# Mutating a minibinder against the tRNA methyltransferase TrmO

The target, tRNA (N6-threonylcarbamoyladenosine(37)-N6)-methyltransferase TrmO from Rhodobacterales: MLDKPLKDSEIATDIAVPRDATLGFVGHVETPWTRREDCPKQGRHDGPDCAIVLTPPWDAALAGIERFETLEVYLWFHLARRDLLVIDPSHGGGPRGVFALRSPVRPNPIAVSTVKLVARQGNRLIVRGLEAVNGTPLIDLKPGRCPRS

The starting binder, 94 residues long: MSQEEAARRLAEILREVLGEDAYQKFRAILQAPPYDPGRISFWDIANAYYGPMKRGNEEAKRRFAEELAKLLGLDPNDEEVIEKIIEAVEEFLR

Backbone model:
Amino acid sequence: MLDKPLKDSEIATDIAVPRDATLGFVGHVETPWTRREDCPKQGRHDGPDCAIVLTPPWDAALAGIERFETLEVYLWFHLARRDLLVIDPSHGGGPRGVFALRSPVRPNPIAVSTVKLVARQGNRLIVRGLEAVNGTPLIDLKPGRCPRS
Amino acid sequence: MSQEEAARRLAEILREVLGEDAYQKFRAILQAPPYDPGRISFWDIANAYYGPMKRGNEEAKRRFAEELAKLLGLDPNDEEVIEKIIEAVEEFLR
């Protein structure tokens, strides 16, 4: 919520985040959730099929991706507020700095999900394990760090 | 107030200060598919600047106005345009 009041333990800055560099979004995700509150708190590999859609020409960078069972997906949570430094999560544990949390509420709202790669259909990857709102921009993909030794 | 309600309210204020053409362009951005670059860009700049603007950061208001002017196809160096967008922001925040 845009105007949700801060808890007493939370800290916001009145300094706008620096925009020292620009990101190029190379795609987006397709998920069944249209609002943040509808998203699962944590992606599940037994959850719904979602898609990662690569924007040409960046789909050419998918060459060889099918050999991996899991991927790390780097998303830009463009709908998250970016002015909070300390938040107090509703499920407990007390107030913490945003860098001590995995919350998308942070100065640069980068989210990282490890997803199961189900299939590739051209410029689309079918995956399980996303927790993002439909249309969330894609920053990057990397092979998963699944411990297979 | 939800982000969608807030954006619609800002759209109405922009109509009053910048006119119908700017209003229609902004509404088109808001109604675009979720992955549309203009829609993504609007929410990116809105979430970068809203908190600081609400807390009185005048530089944040100017930078938001410059970015919004670009999105609306207006000249971000036109002081009259920038002043009108800042006026709309201040009305929205009131």

The site consists mostly of target loops: Leu2, Thr13 to Arg19, Phe25, and His78 to Asp83. Target strands add His28, Trp76 and Pro137. The binder meets this surface mainly through helix 3. All structures and outcomes here are computed by a model, not measured. Each step mutates the best design so far, called the parent.

## 1. Binder positions 48 and 54

With proline in place of Ala48 and glutamate in place of Lys54, the design ranks far lower than the parent. Ala48 rests against target Arg82, and Lys54 grazes target Asp3. The variant has no reliable pose, but proline may distort helix 3, and glutamate may repel the aspartate.

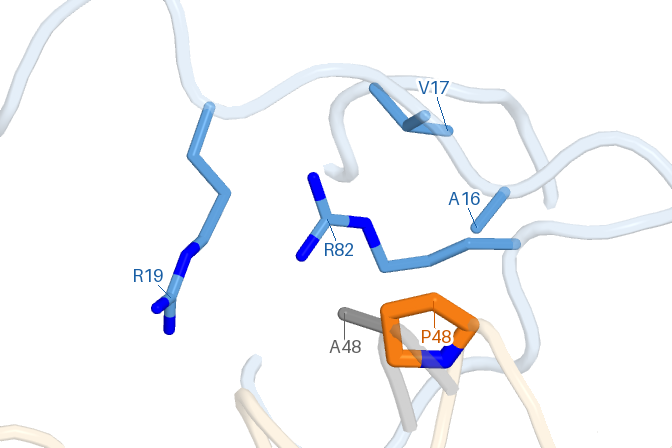
Proline in place of Ala48 near target Ala16, Val17, Arg19 and Arg82, with the old side chain gray, the new one orange and target residues blue. Each close-up shows one of several predicted models, with close polar atoms joined by dashes; the discussion ignores those that don't recur across predictions.

## 2. Binder positions 1 and 40

Tyrosine in place of Met1 and aspartate in place of Ile40 make binding much less likely, by the model. Met1 shares a backbone hydrogen bond with target Leu2, while Ile40, on helix 3, nestles against target Phe25, His78 and Pro137. Burying a charge in that largely nonpolar patch is the more plausible cost.

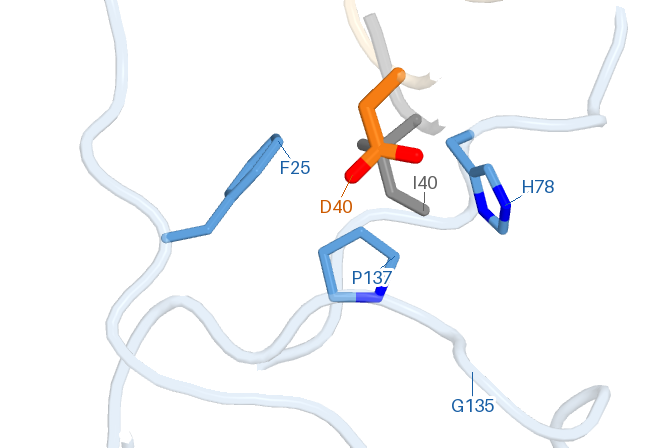
Aspartate in place of Ile40, with target Phe25, His78 and Pro137.

## 3. Binder positions 3 and 47

This step puts arginine in place of Gln3 and glutamate in place of Asn47, and is far inferior by the score. Gln3 on helix 1 and Asn47 on helix 3 hydrogen-bond to the target backbone at Leu79 and His78, respectively. Charged groups may be poor substitutes for these neutral amides.

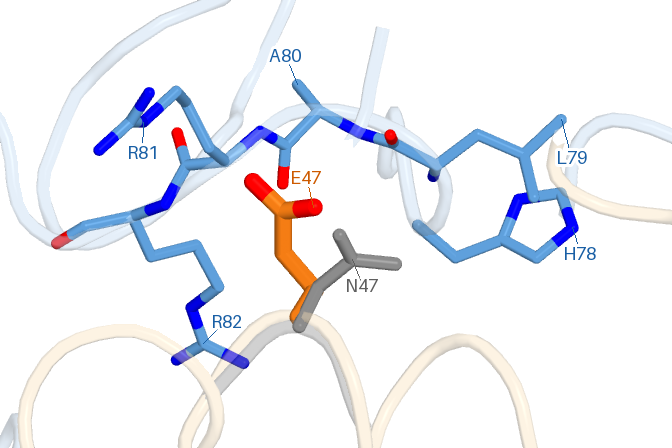
Glutamate in place of Asn47, overlaid on the parent's pose beside target His78 to Arg82.

## 4. Binder positions 45, 47 and 51

Valine in place of Ile45, glutamine in place of Asn47 and proline in place of Gly51 leave the ranking essentially unchanged, so the parent stays. Position 45 still only brushes target Arg19. The longer amide at 47 shifts its hydrogen bond from the backbone of target His78 to that of Leu79. Pro51 settles against target Asp83, while binder Pro52 loses target Ile15. Small gains and losses may cancel.

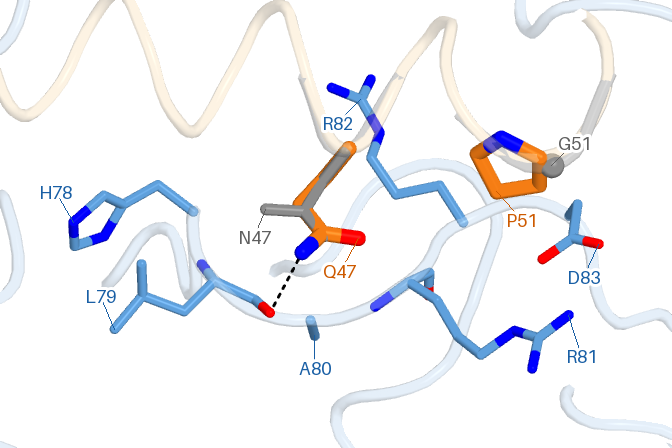
Glutamine in place of Asn47 and proline in place of Gly51, along target His78 to Asp83.

## 5. Binder positions 40, 43 and 49

A variant with tyrosine in place of both Ile40 and Trp43, and glutamate in place of Tyr49, ranks lower. In the parent, Trp43 covers target Leu79, and Tyr49 lies against target Ala16 and Arg19. Tyrosine may crowd the patch that Ile40 fills, and glutamate gives up a ring's packing surface, but the model cannot place the variant with confidence.

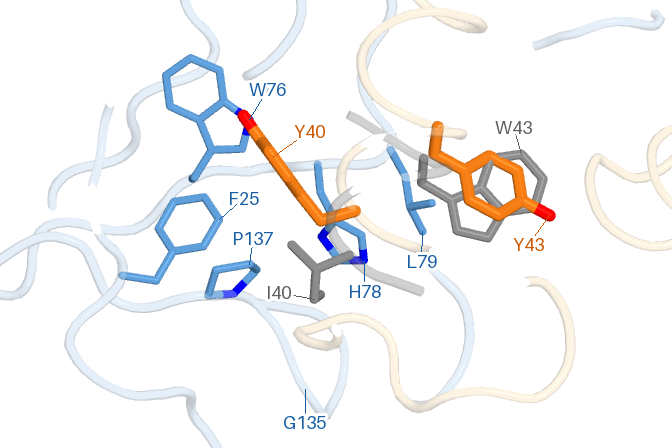
Tyrosines in place of Ile40 and Trp43, near target Phe25, His78, Leu79 and Pro137.

## 6. Binder positions 35 and 44

Phenylalanine in place of Tyr35 and alanine in place of Asp44 give a design that is inferior by the score. Tyr35, in a loop, touches target His28. Asp44, on helix 3, forms salt bridges with target Arg19 and Arg82 and a hydrogen bond with target Trp76. Phenylalanine keeps the ring, so alanine's lack of a polar group is the likelier cause.

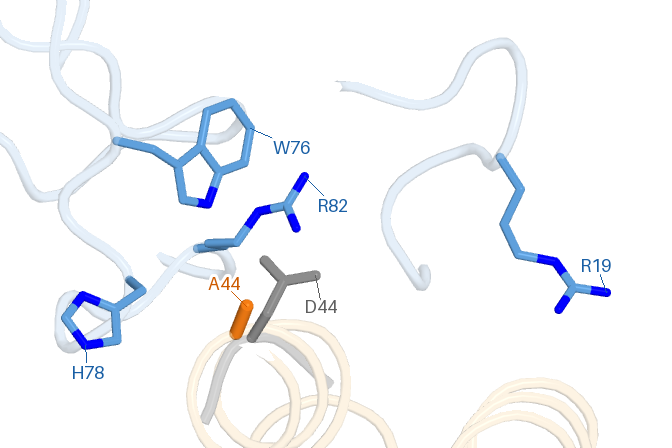
Alanine in place of Asp44, with target Arg19, Trp76 and Arg82.

## 7. Binder positions 40 and 55

Given tyrosine in place of Ile40 and asparagine in place of Arg55, the design is much less likely to bind, by the model. Arg55, on helix 3, hydrogen-bonds to the target's Thr13 backbone, lies along its Asp14 and forms a salt bridge with its Asp83. Short, neutral asparagine probably cannot span these partners, and bulk at 40 is again suspect.

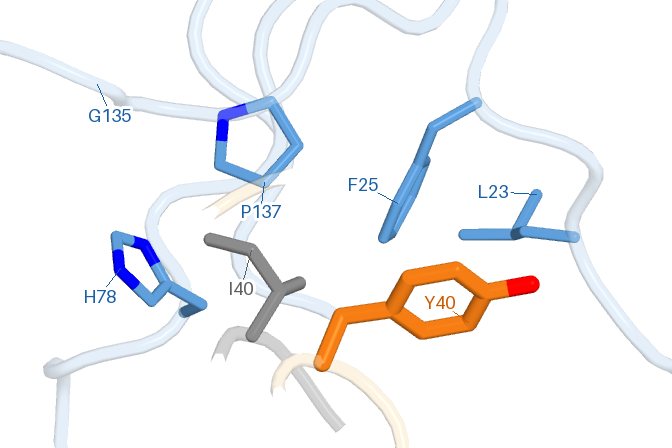
Tyrosine in place of Ile40, among target Leu23, Phe25, His78 and Pro137.

## 8. Binder positions 44 and 49

With threonine in place of Asp44 and phenylalanine in place of Tyr49, the design ranks higher and becomes the parent. Thr44 gives up the salt bridges but keeps the hydrogen bond to target Trp76, packs against that ring and adds a backbone hydrogen bond with target Arg82. Phe49 retains target Ala16 but loses Arg19. Nearby, binder Trp43 gains target His78, and binder Asn47 trades packing against target Leu79 for packing and a backbone hydrogen bond with Arg82.

A closer fit to this target loop may outweigh the lost charge pairs, though neither mutation is tested alone.

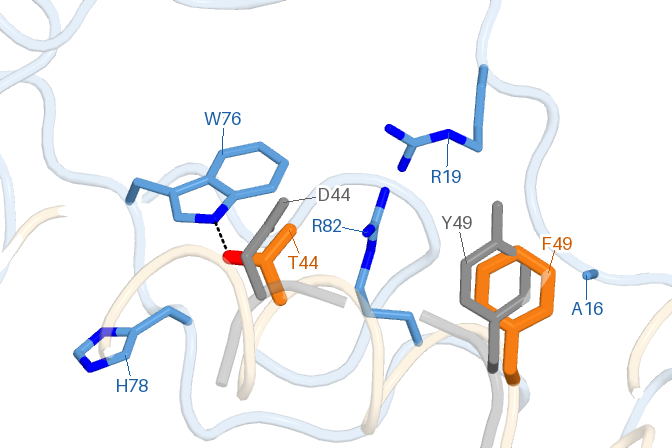
Threonine in place of Asp44 and phenylalanine in place of Tyr49, with target Ala16, Arg19, Trp76 and Arg82.

## 9. Binder positions 47 and 48

Tyrosine in place of Asn47, combined with threonine in place of Ala48, is far inferior to the new parent by the score. Asn47 hydrogen-bonds to the target's His78 backbone and fits against its Ala80, Arg81 and Arg82, the last of which Ala48 also meets. There may be too little room for a ring and a branched neighbor.

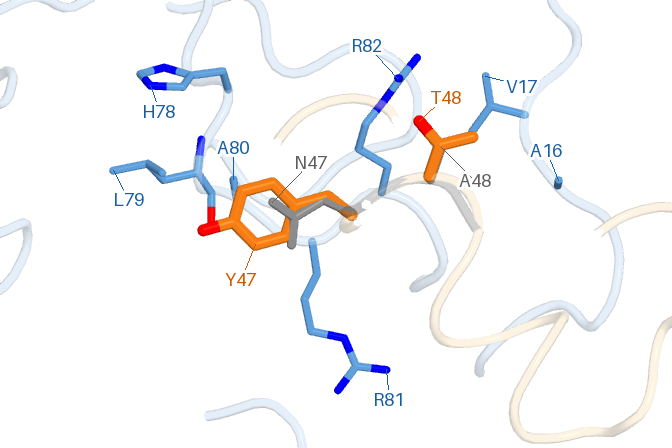
Tyrosine in place of Asn47 and threonine in place of Ala48, superimposed on the parent's pose near target Ala16, Val17 and His78 to Arg82.

## 10. Binder positions 40 and 92

Serine in place of Ile40 and arginine in place of Phe92 send the design far lower in the ranking. Serine is probably too small and polar to cover target Phe25 and Pro137. Phe92, on helix 5, has no consistent target contact, so any effect there may act through the binder's fold.

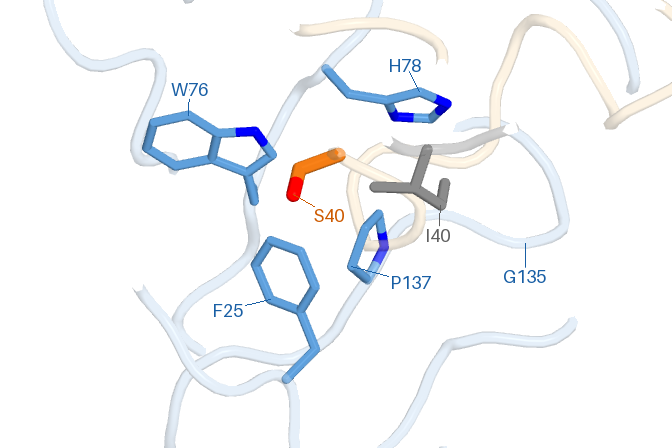
Serine in place of Ile40, laid onto the parent's pose with target Phe25, His78 and Pro137.

## 11. Binder positions 40, 49 and 52

Valine in place of each of Ile40, Phe49 and Pro52 makes binding far less likely, by the model. Phe49 contacts target Ala16, and Pro52 sits against target Asp14, Ile15 and Ala16. All three positions remain nonpolar, which suggests that size and shape matter along helix 3.

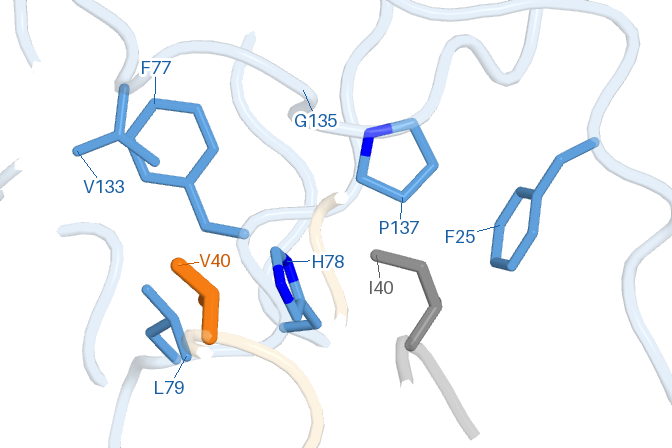
Valine in place of Ile40, overlaid on the parent's pose near target Phe25, His78 and Pro137.

## 12. Binder positions 40 and 47

The design with valine in place of Ile40 and glutamine in place of Asn47 ranks lower. Val40 keeps the same target partners. Gln47 moves its hydrogen bond from the target's His78 backbone to Leu79 and adds packing there. These contacts do not explain the decline, although valine, one carbon smaller, may fill its patch less well.

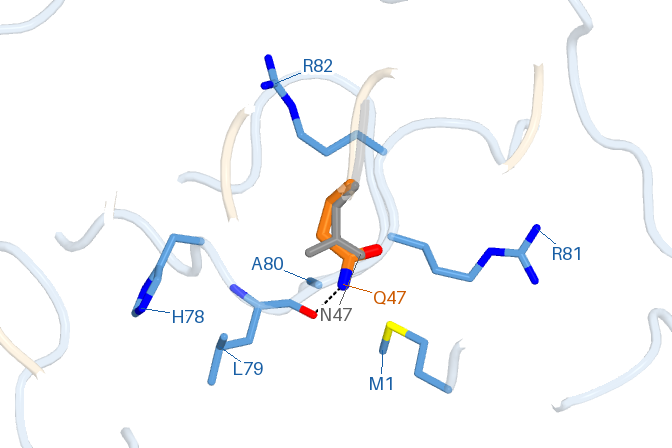
Glutamine in place of Asn47, with target Met1 and His78 to Arg82.

## 13. Binder positions 6, 48 and 55

Arginine in place of Ala6, with lysine in place of both Ala48 and Arg55, proves far inferior by the score. Ala6, on helix 1, skims target Leu2, Ala48 abuts target Arg82, and Arg55 forms salt bridges with target Asp14 and Asp83. Lysine at 48 may crowd and repel the target arginine, while at 55 it keeps the charge but offers fewer hydrogen-bonding directions.

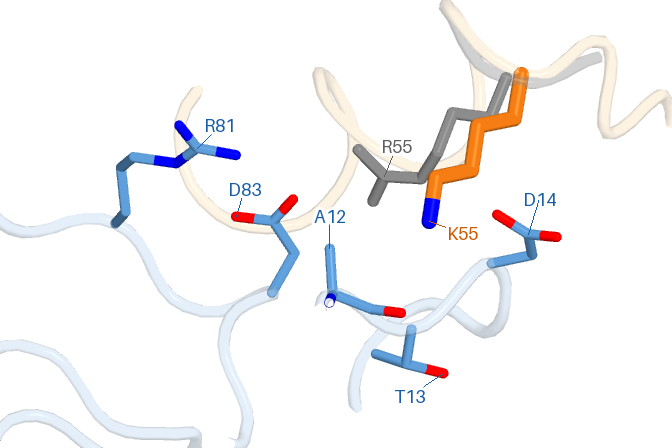
Lysine in place of Arg55, laid onto the parent's pose beside target Thr13, Asp14, Arg81 and Asp83.

## 14. Binder positions 43, 47 and 51

This step puts tyrosine in place of Trp43, glutamine in place of Asn47 and tyrosine in place of Gly51. The design is more likely to bind, by the model, and all three mutations carry forward.

Whereas Gly51 scarcely reaches target Asp83, Tyr51 lies against the target's Arg81 and Asp83 and hydrogen-bonds to its Asp3 backbone. Binder Tyr50 and Lys54 also gain packing with that Asp3, and binder Met1 regains its backbone bond to target Leu2. Tyr43 keeps target Leu79 but not His78, Gln47 lines target Leu79 to Arg82 without the earlier hydrogen bonds, and Ala48 eases away from target Arg82.

The new contacts point to Tyr51 as the likeliest contributor, but its effect is not isolated.

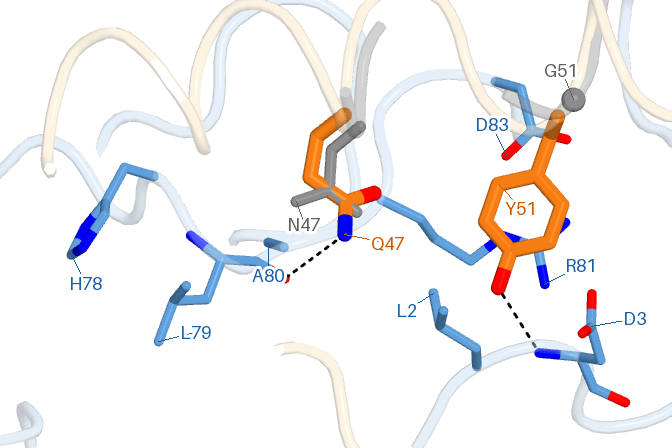
Glutamine in place of Asn47 and tyrosine in place of Gly51, with target Asp3, Leu79, Arg81 and Asp83.

## 15. Binder positions 1, 40 and 50

With glutamine in place of Met1, leucine in place of Ile40 and arginine in place of Tyr50, the design ranks far below the new parent. Tyr50 packs against target Leu2 and Asp3 and hydrogen-bonds to the latter. Arginine may fail to reproduce that fit despite its complementary charge, and leucine branches differently from isoleucine. Met1 bonds through its backbone, making it a less obvious cause.

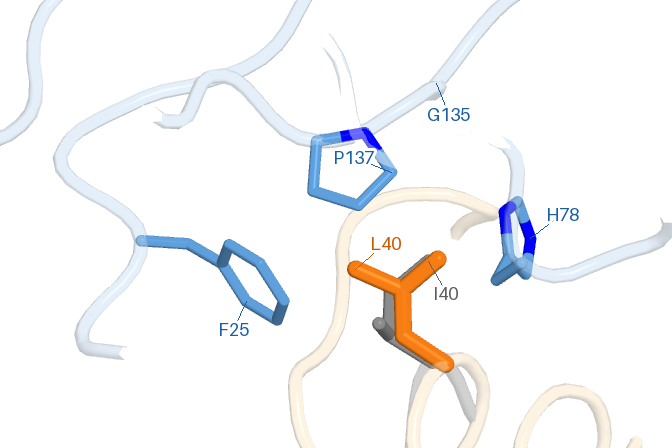
Leucine in place of Ile40, superimposed on the parent's pose with target Phe25, His78 and Pro137.

## 16. Binder positions 48 and 57

Proline in place of Ala48 and tyrosine in place of Asn57 leave the design much less likely to bind, by the model. Ala48 now makes only glancing contact, so proline may act by disturbing helix 3. Tyrosine may also forfeit the hydrogen bond from Asn57, in a binder loop, to the backbone of target Asp14.

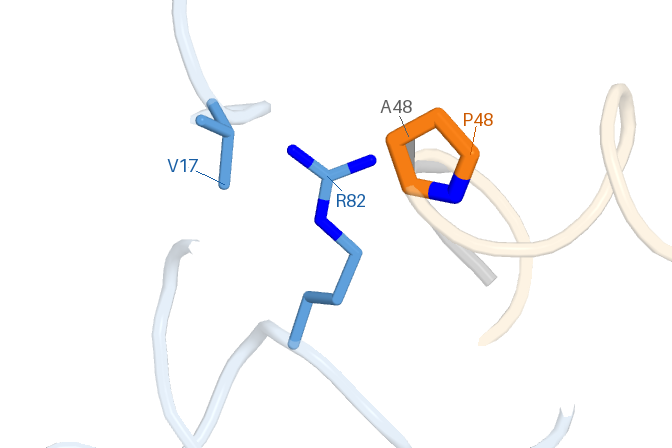
Proline in place of Ala48, next to target Val17 and Arg82.

## 17. Binder positions 40 and 54

Leucine in place of Ile40, paired with glutamate in place of Lys54, is far inferior by the score. Lys54 now rests on target Asp3, where glutamate would bring like charges together, and leucine may fit poorly against target Phe25, His78 and Pro137. Without a dependable pose, neither explanation can be preferred.

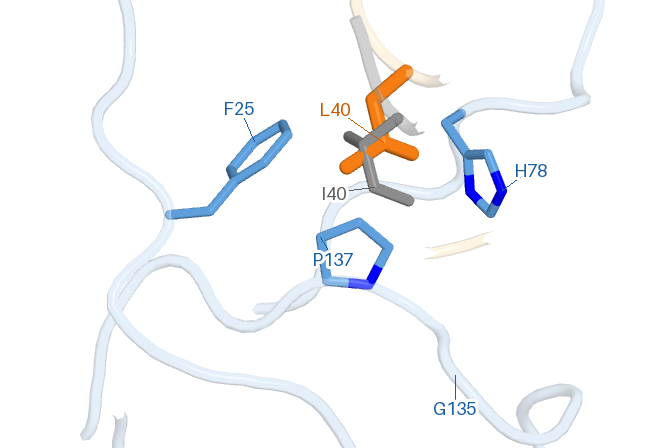
Leucine in place of Ile40, with target Phe25, His78, Gly135 and Pro137.

## What the target wants from a binder

The best design comes from step 14 and carries Tyr43, Thr44, Gln47, Phe49 and Tyr51. It ranks far higher than the start and has a confidently predicted interface.

Its sequence: MSQEEAARRLAEILREVLGEDAYQKFRAILQAPPYDPGRISFYTIAQAFYYPMKRGNEEAKRRFAEELAKLLGLDPNDEEVIEKIIEAVEEFLR

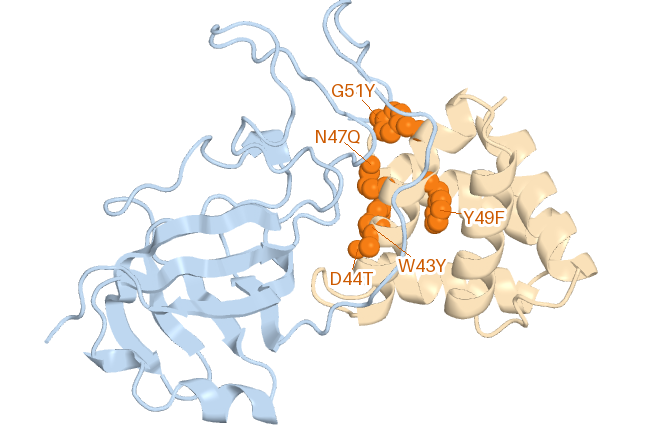
The whole final complex, with the target pale blue, the binder pale orange and side chains that differ from the start as orange spheres.

The predictions favor a helix fitted closely along target His78 to Asp83. On that helix, they favor isoleucine at 40 against target Phe25, His78 and Pro137, an aromatic ring at 43 over target Leu79, a small hydrogen-bonding residue at 44 for target Trp76, a neutral amide at 47 and alanine at 48. Tyrosines at 50 and 51, with lysine at 54, engage the target's N-terminus. Phenylalanine at 49 and proline at 52 cover the region around target Ala16, and arginine at 55 pairs with target Asp83. Beyond the helix, binder Gln3 and Asn57 hydrogen-bond to the target backbone. In the final model, target Arg19 meets Phe49 and forms a salt bridge with Glu67 on binder helix 4.

The predictions disfavor every variant tried that replaces Ile40, even with valine or leucine. They also disfavor designs with proline or larger residues at 48, glutamate or tyrosine at 47, glutamate at 54, or no arginine at 55. Because mutations always come in groups, each single-position preference remains an inference.